# Shaping a nanobody against a Devosia OmpA-like domain

The target is an OmpA-like domain-containing protein from Devosia sp. Root635: MSIAGQAQEFSAAQVANFFAGEVGKSRAICVGTDEECADKLAPTPFDMLVTFELNSDELTPEAVSNLTEIAKALADDRLADAKFLVEGHTDALGGDAYNDTLSQRRATRVADFLVANGIAADRLTSFGLGEKDPRTDDPFDPLNRRVEMKLNIQ

The starting binder is a 126-residue nanobody: QVQLVESGGGLVQAGGSLRLSCAASGRTSSIFLMGWFRQAQGKEREFVATIIWYNGITYYTNSVKGRFTISRDDATNTVYLQMNSLKPEDTAIYYCAAAEPGKIIYPGDERSFDYWGQGTQVTVSS

Predicted complex (target, then binder):
Amino acid sequence: MSIAGQAQEFSAAQVANFFAGEVGKSRAICVGTDEECADKLAPTPFDMLVTFELNSDELTPEAVSNLTEIAKALADDRLADAKFLVEGHTDALGGDAYNDTLSQRRATRVADFLVANGIAADRLTSFGLGEKDPRTDDPFDPLNRRVEMKLNIQ
Amino acid sequence: QVQLVESGGGLVQAGGSLRLSCAASGRTSSIFLMGWFRQAQGKEREFVATIIWYNGITYYTNSVKGRFTISRDDATNTVYLQMNSLKPEDTAIYYCAAAEPGKIIYPGDERSFDYWGQGTQVTVSS
């Protein structure tokens, strides 16, 4: 049994290095069809390891710790011009409308936290995808319950 | 700024189909989300269907699921709404809308949308 509170740890430096790599990837020259290049240069999601109280958009203390490291990372000079997507996700348990709402609330809470911790609001685009974009082939897999951050290449 | 121009509305009998188009022009690189809202006479404007530009994920109001399909054409910055099995209750002015990134986006909430077309009338007769 996995203990829900023991998430993979990361530091601000690790997060900053990850996204600096994504910025480098986004600037790479790609030779190929539009589809081939879209696949090669697609942003890699970063799992923010954010947990919430049951049926709530209230952040747990572990989530606050993780988000604080992310906020420090996003202040890194290498990321000064970078913008990000904050995507909320659920598994397929529950109704589609309920999951859209829940994922939206959680993505909003994460974005609000980052803004309160010094990140310019216009650097973040946040939204809930509900169960519509599963990470695994099994839409009911608990691994689909996540909030992800990606570089916004737009 | 972004300009949105709808087309394809008209009069159709119940059970019929229509395809709406919305072409975006101007600073279209700033479009994150596009879609359709509608307003029946005497009612508040309501969400119909939206699509996120970068990943193609779609949202539909429940009353149109299975009957309406939203799609996009990246090359022409155009969204389409294919409306099948039309009902008199679908009669409304249909508005194209688009949202910029850099904020909290609620894909079914008109308050998230920055640009609006002038609307095209769809009338479904019984």
């Amino acid at each position: 049994m996995s203990i829900a509170g023991q998430a993979q740890e990361f530091s601000a430096a690790q997060v900053a290095n990850f996204f600096a790599g994504e910025v480098g990837k986004s600037r790479a020259i790609c030779v190929g069809t539009d589809e081939e290049c879209a696949d090669k240069l697609a942003p890699t999601p970063f799992d923010m390891l954010v947990t919430f109280e049951l049926n709530s958009d209230e952040l747990t203390p572990e989530a606050v710790s993780n988000l604080t490291e992310i906020a420090k990372a996003l202040a890194d000079d290498r990321l000064a011009d970078a913008k990000f997507l904050v995507e909320g996700h659920t598994d397929a348990l529950g109704g589609d409308a309920y999951n859209d709402t829940l994922s939206q609330r959680r993505a909003t809470r994460v974005a609000d936290f980052l803004v309160a911790n010094g990140i310019a609001a216009d650097r973040l685009t946040s939204f809930g995808l509900g169960e519509k974009d599963p990470r695994t082939d099994d839409p009911f897999d608990p691994l689909n319950r996540r909030v992800e951050m990606k570089l916004n290449i737009q | 700024q972004v300009q949105l121009v709808e087309s394809g509305g008209g009069l159709v009998q119940a059970g019929g189909s229509l395809r709406l188009s919305c072409a975006a022009s101007g600073r279209t690189s700033s479009i994150f989300l596009m879609g359709w809202f509608r307003q029946a006479q005497g009612k508040e404007r309501e969400f119909v269907a939206t699509i996120i530009w970068y990943n193609g994920i779609t949202y539909y109001t429940n009353s149109v699921k299975g009957r309406f399909t939203i799609s996009r054409d990246d090359a022409t910055n155009t969204v389409y709404l294919q409306m099948n099995s039309l009902k008199p209750e679908d009669t409304a002015i249909y508005y194209c809308a688009a949202a910029e990134p850099g904020k909290i986006i609620y894909p079914g909430d008109e308050r998230s949308f920055d640009y609006w077309g002038q609307g095209t009338q769809v009338t479904v007769s019984s």

The site spans a helix, neighbouring strands and nearby loops of the target. The nanobody's CDR3 loop lies along the strand from Leu124 to Gly128 and beside the helix carrying Gln104 and Thr108, while CDR1 and CDR2 gather around the target's Phe127. Residues are numbered sequentially along each chain, not by an antibody scheme.

All structures and outcomes here come from computation, with nothing measured in the lab. Each variant makes one swap in the parent, meaning the best nanobody so far, and is compared with it.

## CDR3 and the helix face

Q: The nanobody's Tyr106 rests against the target's Gln104. What does Tyr106Arg do?

A: Predicted binding is improved, and this variant becomes the parent. Arg106 rests against the same glutamine. A flexible, charged side chain may suit this polar stretch of helix better than a ring, although no new contact explains the gain.

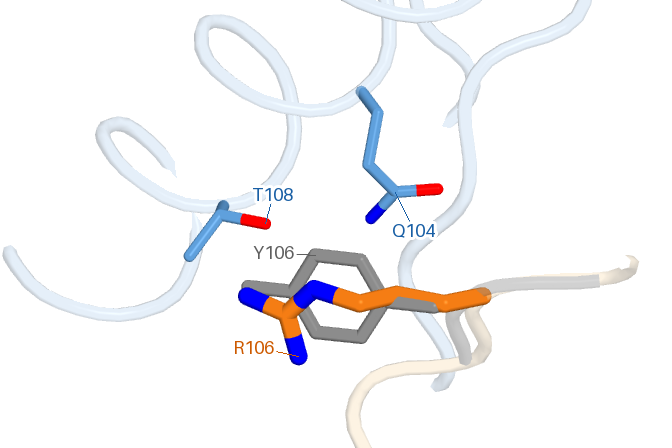
Tyr106Arg beside Gln104 and Thr108, with the old side chain in gray, the new one in orange and target residues in blue. Throughout, dashed lines are the polar contacts of just the one model drawn; only those that persist from model to model count as bonds in the text.

Q: Lys103 in CDR3 makes backbone-to-backbone hydrogen bonds with the target's Leu124 and Ser126. How does Lys103Tyr fare?

A: The swap improves predicted binding, so it joins Arg106 in the parent. Tyr103 packs against the target's Ala111, Val115, Ala121 and Leu124, and hydrogen bonds to the Asp112 side chain and the backbones of Ala111 and Asp112. Bonding to Ser126 persists, while the backbone bond to Leu124 goes, as does one from the nanobody's Ile105 to Gln104. Tyrosine probably wins by covering a hydrophobic patch and placing its hydroxyl among polar partners.

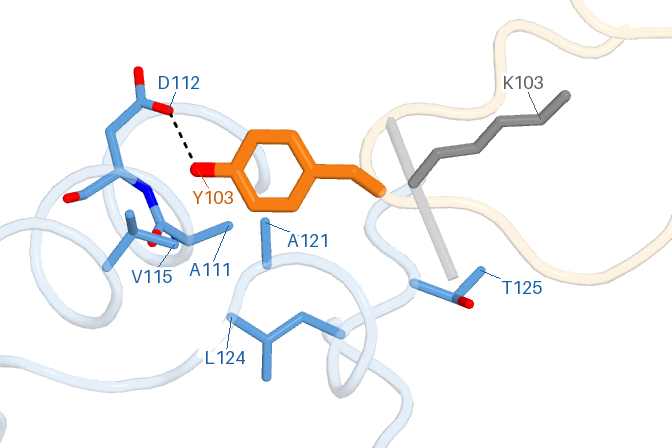
Lys103Tyr with target residues Ala111, Asp112, Val115, Ala121 and Leu124.

## CDR2 and CDR3 along the strand

Q: Tyr59 in CDR2 touches the target's Asp100 and Lys132 and hydrogen bonds to the Gly128 backbone. What follows from Tyr59Leu?

A: Predicted binding is reduced. Leu59 keeps only the Lys132 contact. Being shorter and lacking a hydroxyl, leucine seems a poor match for these polar surroundings.

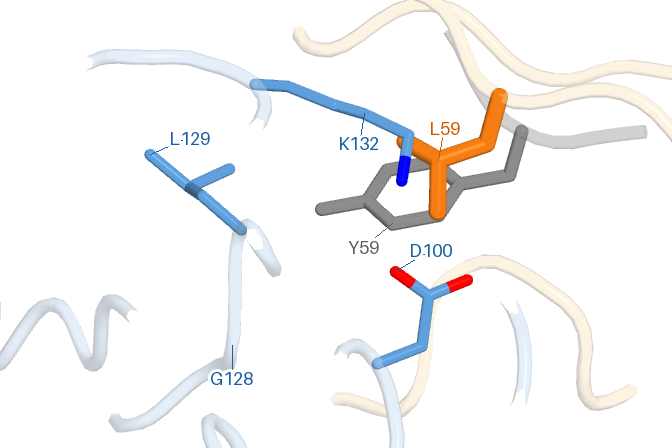
Tyr59Leu near the target's Asp100, Gly128 and Lys132.

Q: The parent's Tyr103 covers the target's patch around Val115 and bonds to Asp112. What happens with Tyr103Asp?

A: Predicted binding is sharply reduced, and the model finds no reliable placement for the nanobody. There are no new contacts to read, but a short, negative side chain would plausibly be unwelcome on a hydrophobic patch next to another aspartate.

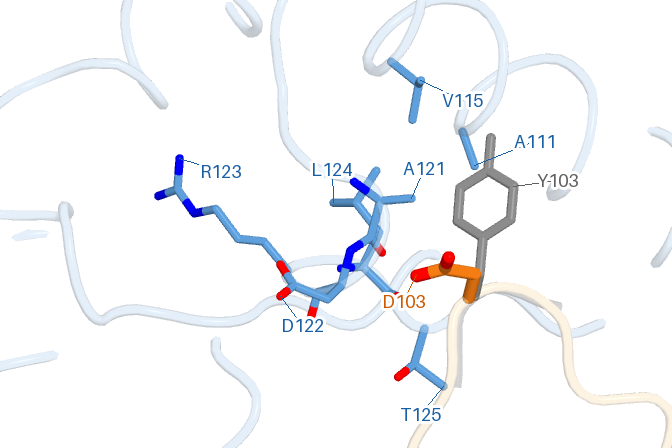
Tyr103Asp laid onto the parent's pose, with the target's Ala111, Val115, Ala121 and Leu124.

Q: And Tyr103Arg, which puts a positive charge in place of the ring touching the target's Ala111, Asp112 and Val115?

A: This too leaves predicted binding greatly reduced. Arg103 makes only backbone bonds to Leu124 and Ser126, and the nanobody's Ile105 regains its bond to Gln104, just as when lysine held position 103. No salt bridge to Asp112 forms, so opposite charge is apparently no substitute for the ring's fit.

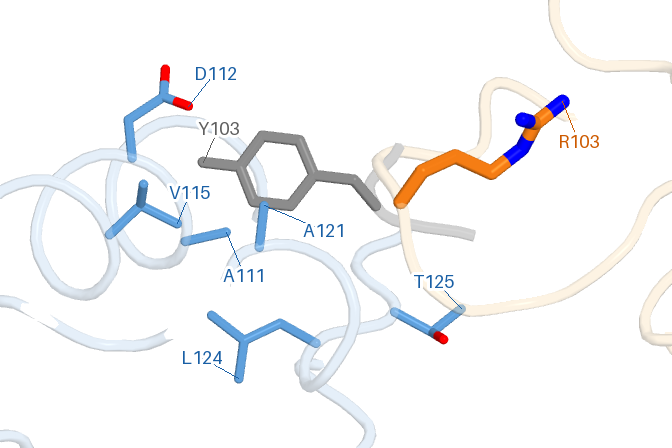
Tyr103Arg with target residues Ala111, Asp112, Val115 and Leu124.

Q: Ile105 in CDR3 pairs its backbone with that of the target's Ser126. What is the effect of Ile105Gly?

A: There is a large reduction in predicted binding, with no trustworthy pose. Glycine can make the same backbone bond in principle, but it is far more flexible. Isoleucine, a branched residue that favors extended backbones, may hold the loop in shape for pairing.

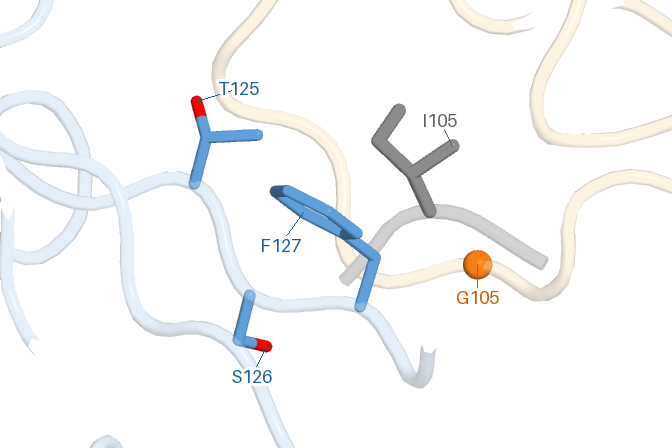
Ile105Gly laid onto the parent's pose, beside the target's Thr125, Ser126 and Phe127.

Q: Tyr54 in CDR2 lies against the target's Leu85 and Phe127 and hydrogen bonds to Glu87. How does Tyr54Asn compare?

A: Predicted binding is reduced. Asn54 loses all those contacts and merely grazes the target's Gln154. Asparagine can form hydrogen bonds, but it is probably too short to reach Glu87 or cover the hydrophobic residues.

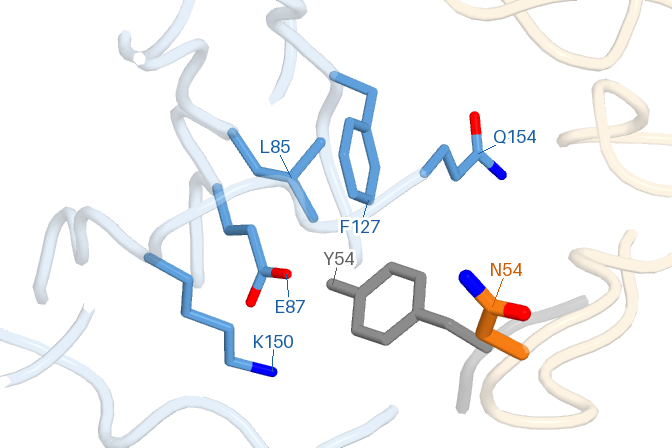
Tyr54Asn with the target's Leu85, Glu87, Phe127 and Gln154.

## The surface around Thr125 and Phe127

Q: Pro101 in CDR3 sits on the target's Thr125. What comes of Pro101Ser?

A: Predicted binding is essentially unchanged, and the parent keeps its proline. Ser101 only brushes the target's Thr125 and Asn152, which suggests that neither proline's rigidity nor its packing contributes much.

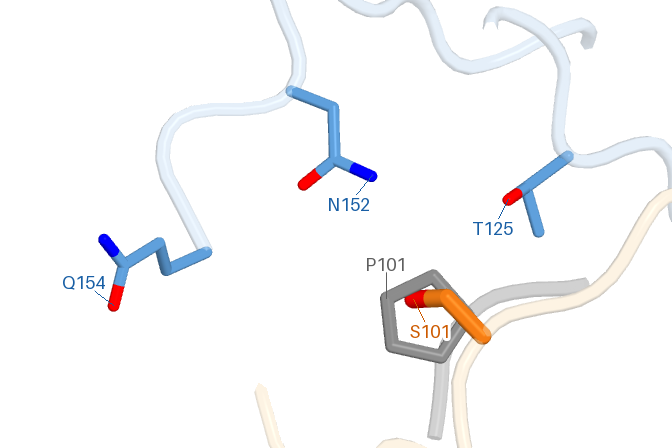
Pro101Ser near the target's Thr125, Asn152 and Gln154.

Q: The nanobody's Tyr103 reaches from the strand across to the target's Ala111, Asp112 and Val115. What does Tyr103Thr do?

A: It reduces predicted binding. Thr103 has backbone bonds to Leu124 and Ser126, packs on Ala121 and hydrogen bonds to that alanine's backbone. It no longer reaches Ala111, Asp112 or Val115, so the local bond probably makes up only part of the loss.

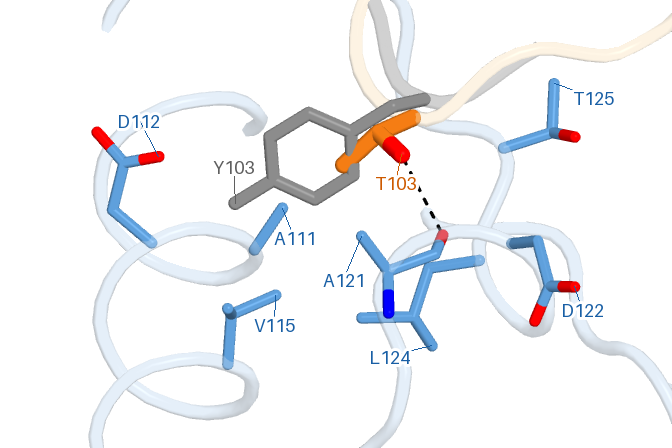
Tyr103Thr with target residues Ala111, Asp112, Val115, Ala121 and Leu124.

Q: Ile52 in CDR2 leans on the target's Phe127. What happens with the larger side chain of Ile52Tyr?

A: Predicted binding is reduced. Tyr52 touches both Phe127 and Leu129, and the nanobody's Phe32 picks up the target's Leu85. The added contacts do not explain the decline, though the ring may disturb a close fit around Phe127.

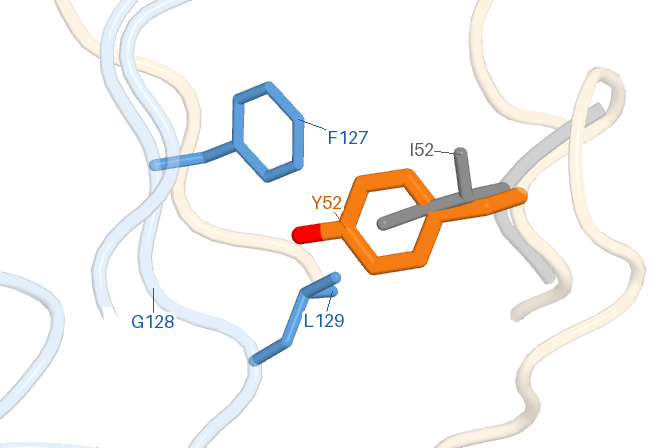
Ile52Tyr beside the target's Phe127, Gly128 and Leu129.

Q: Tyr103 in the parent combines packing on the target's Val115 patch with bonds to Ala111 and Asp112. How does the purely hydrophobic Tyr103Ile fare?

A: The variant shows strongly reduced predicted binding. Ile103 packs on Ala111 and Ala121 and bonds through its backbone to Leu124 and Ser126, but it misses Val115 and Asp112. Hydrophobicity alone appears insufficient. Threonine's milder loss may reflect its ability to form a side-chain hydrogen bond.

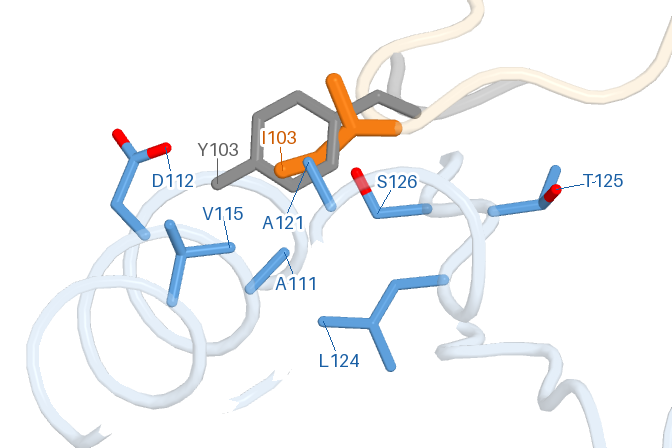
Tyr103Ile with the target's Ala111, Asp112, Val115, Ala121 and Leu124.

Q: The nanobody's Tyr54 contacts the target's Leu85, Phe127 and Glu87. What if Tyr54Phe removes just its hydroxyl?

A: Predicted binding is reduced by a wide margin. Phe54 still packs on Leu85 and Phe127, but the Glu87 hydrogen bond is gone, which points to that bond as important. Asparagine lacks it too and loses less, a difference the contacts leave unexplained. Perhaps a nonpolar ring covers the glutamate without offering it a partner.

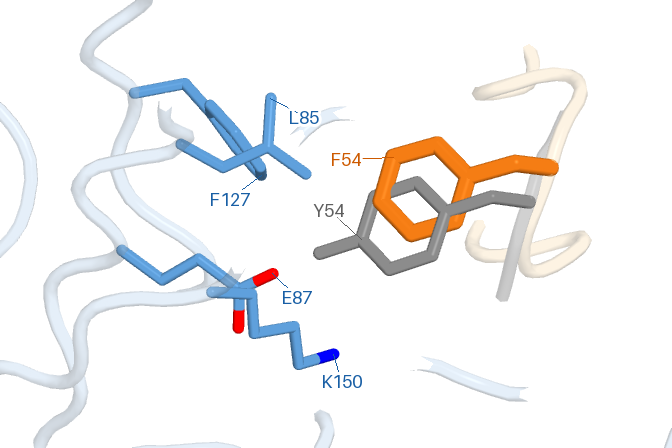
Tyr54Phe with target residues Leu85, Glu87, Phe127 and Lys150.

Q: Pro101 in the parent touches the target's Thr125. What does the bulkier Pro101Leu bring?

A: It greatly reduces predicted binding. Leu101 still touches Thr125, but the nanobody's Phe32 loses its own contact there, and the backbone of its Ile31 gains a bond to the target's Gln154. Since serine is tolerated, the likely trouble is bulk that pushes CDR1 aside.

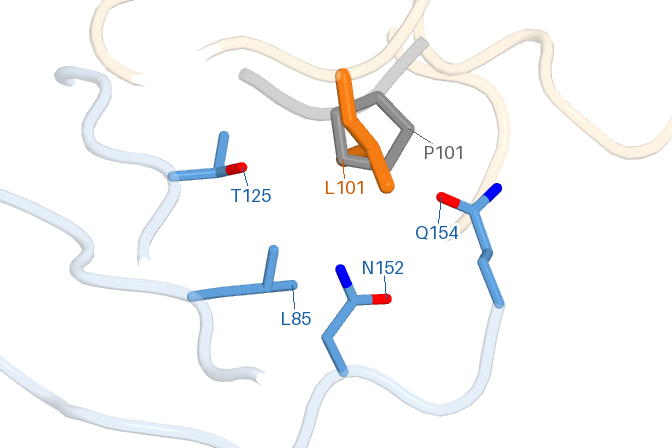
Pro101Leu near the target's Leu85, Thr125, Asn152 and Gln154.

Q: Ile52Val trims one carbon from the CDR2 side chain that meets the target's Phe127. What is the result?

A: Predicted binding is heavily reduced. Val52 has no lasting contact with the target. Elsewhere in the nanobody, Tyr59 loses the target's Asp100 and Phe32 gains Leu85. With valine and tyrosine both falling behind, this position seems to need a closely matched size.

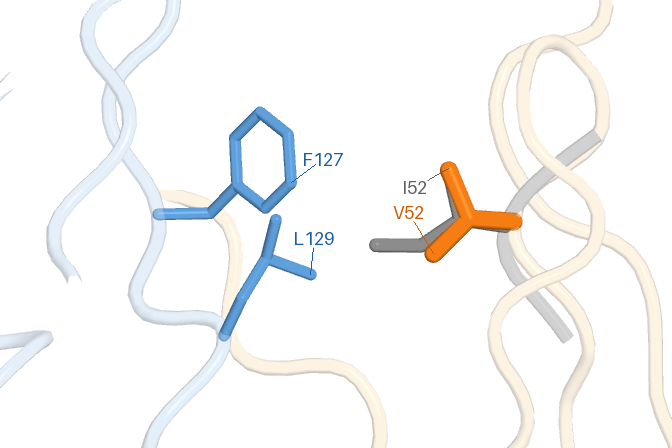
Ile52Val beside the target's Phe127 and Leu129.

Q: How does Pro101Ala, a swap for a single methyl group, compare with the proline resting on the target's Thr125?

A: Predicted binding is about unchanged, so the parent stays as it is. Ala101 keeps the Thr125 contact. Together with serine and leucine, this suggests that small size matters more here than polarity or rigidity.

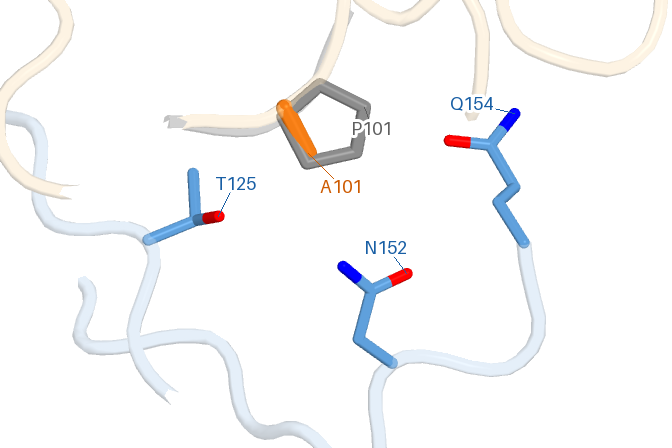
Pro101Ala with the target's Thr125, Asn152 and Gln154.

Q: The nanobody's Ile105 meets the target's Ser126 through its backbone. What happens with Ile105Tyr?

A: Predicted binding is severely reduced, and no dependable pose emerges. A large ring may crowd the loop or the strand beside it. Glycine also loses the pose, so isoleucine's shape appears to matter even though its contact with the target is through the backbone.

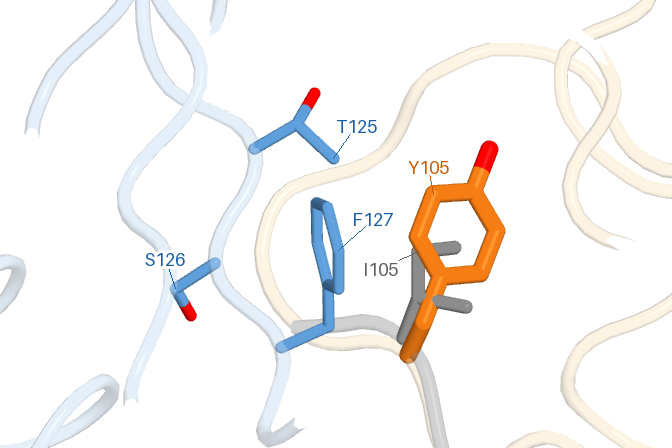
Ile105Tyr beside the target's Thr125, Ser126 and Phe127.

Q: Phe32 in CDR1 lies across the target's Thr125 and Phe127. What follows from Phe32Gly?

A: The swap sharply reduces predicted binding and leaves the nanobody's placement uncertain. Removing the ring probably opens a gap over the strand, and glycine may loosen CDR1 as well.

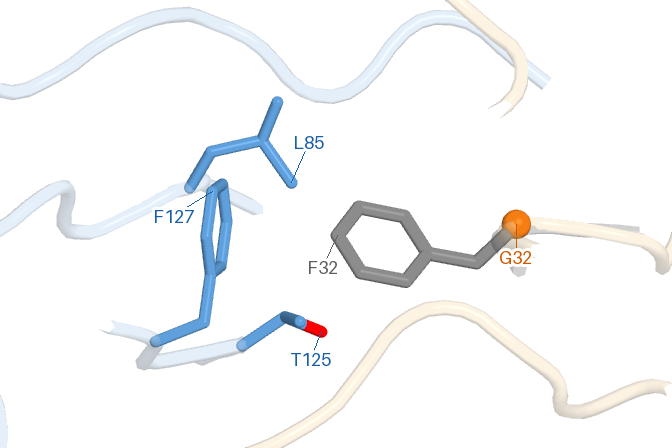
Phe32Gly laid onto the parent's pose, with the target's Leu85, Thr125 and Phe127.

## The whole interface

The best design carries Tyr106Arg and Lys103Tyr. Its predicted binding is greatly improved over the starting nanobody, and its interface is modelled with confidence.

Its sequence is: QVQLVESGGGLVQAGGSLRLSCAASGRTSSIFLMGWFRQAQGKEREFVATIIWYNGITYYTNSVKGRFTISRDDATNTVYLQMNSLKPEDTAIYYCAAAEPGYIIRPGDERSFDYWGQGTQVTVSS

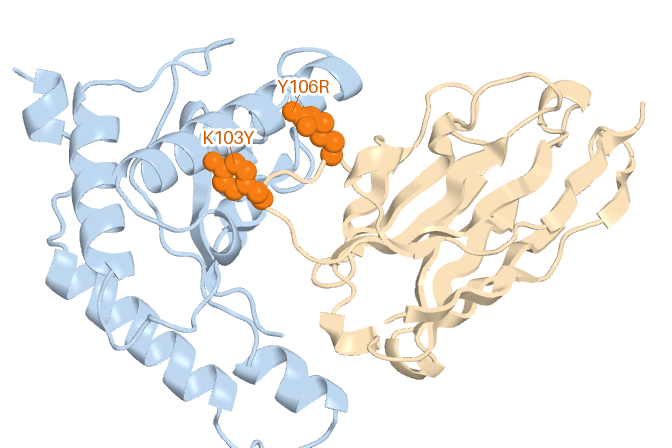
The final complex, with the target in pale blue, the nanobody in pale orange and the side chains that differ from the start as orange spheres.

The predictions favor a CDR3 that pairs with the target's strand at Ser126 and places a tyrosine at position 103, where it covers Ala111, Val115, Ala121 and Leu124 and bonds to Asp112. The charged, short and purely aliphatic alternatives tried there all do less well. Elsewhere in that loop, they favor isoleucine over glycine or tyrosine at 105, arginine over tyrosine at 106, and a small residue at 101, where proline, serine and alanine serve about equally and leucine is best avoided.

Around the target's Phe127, the predictions favor the nanobody's Phe32 ring and the medium-sized Ile52, neither trimmed nor enlarged. They also favor tyrosines at 54 and 59, bonding to the target's Glu87 and Gly128 backbone. This target appears to reward side chains that both fit its surface and satisfy its polar groups, so avoid giving up a well-placed hydroxyl for hydrophobic packing alone.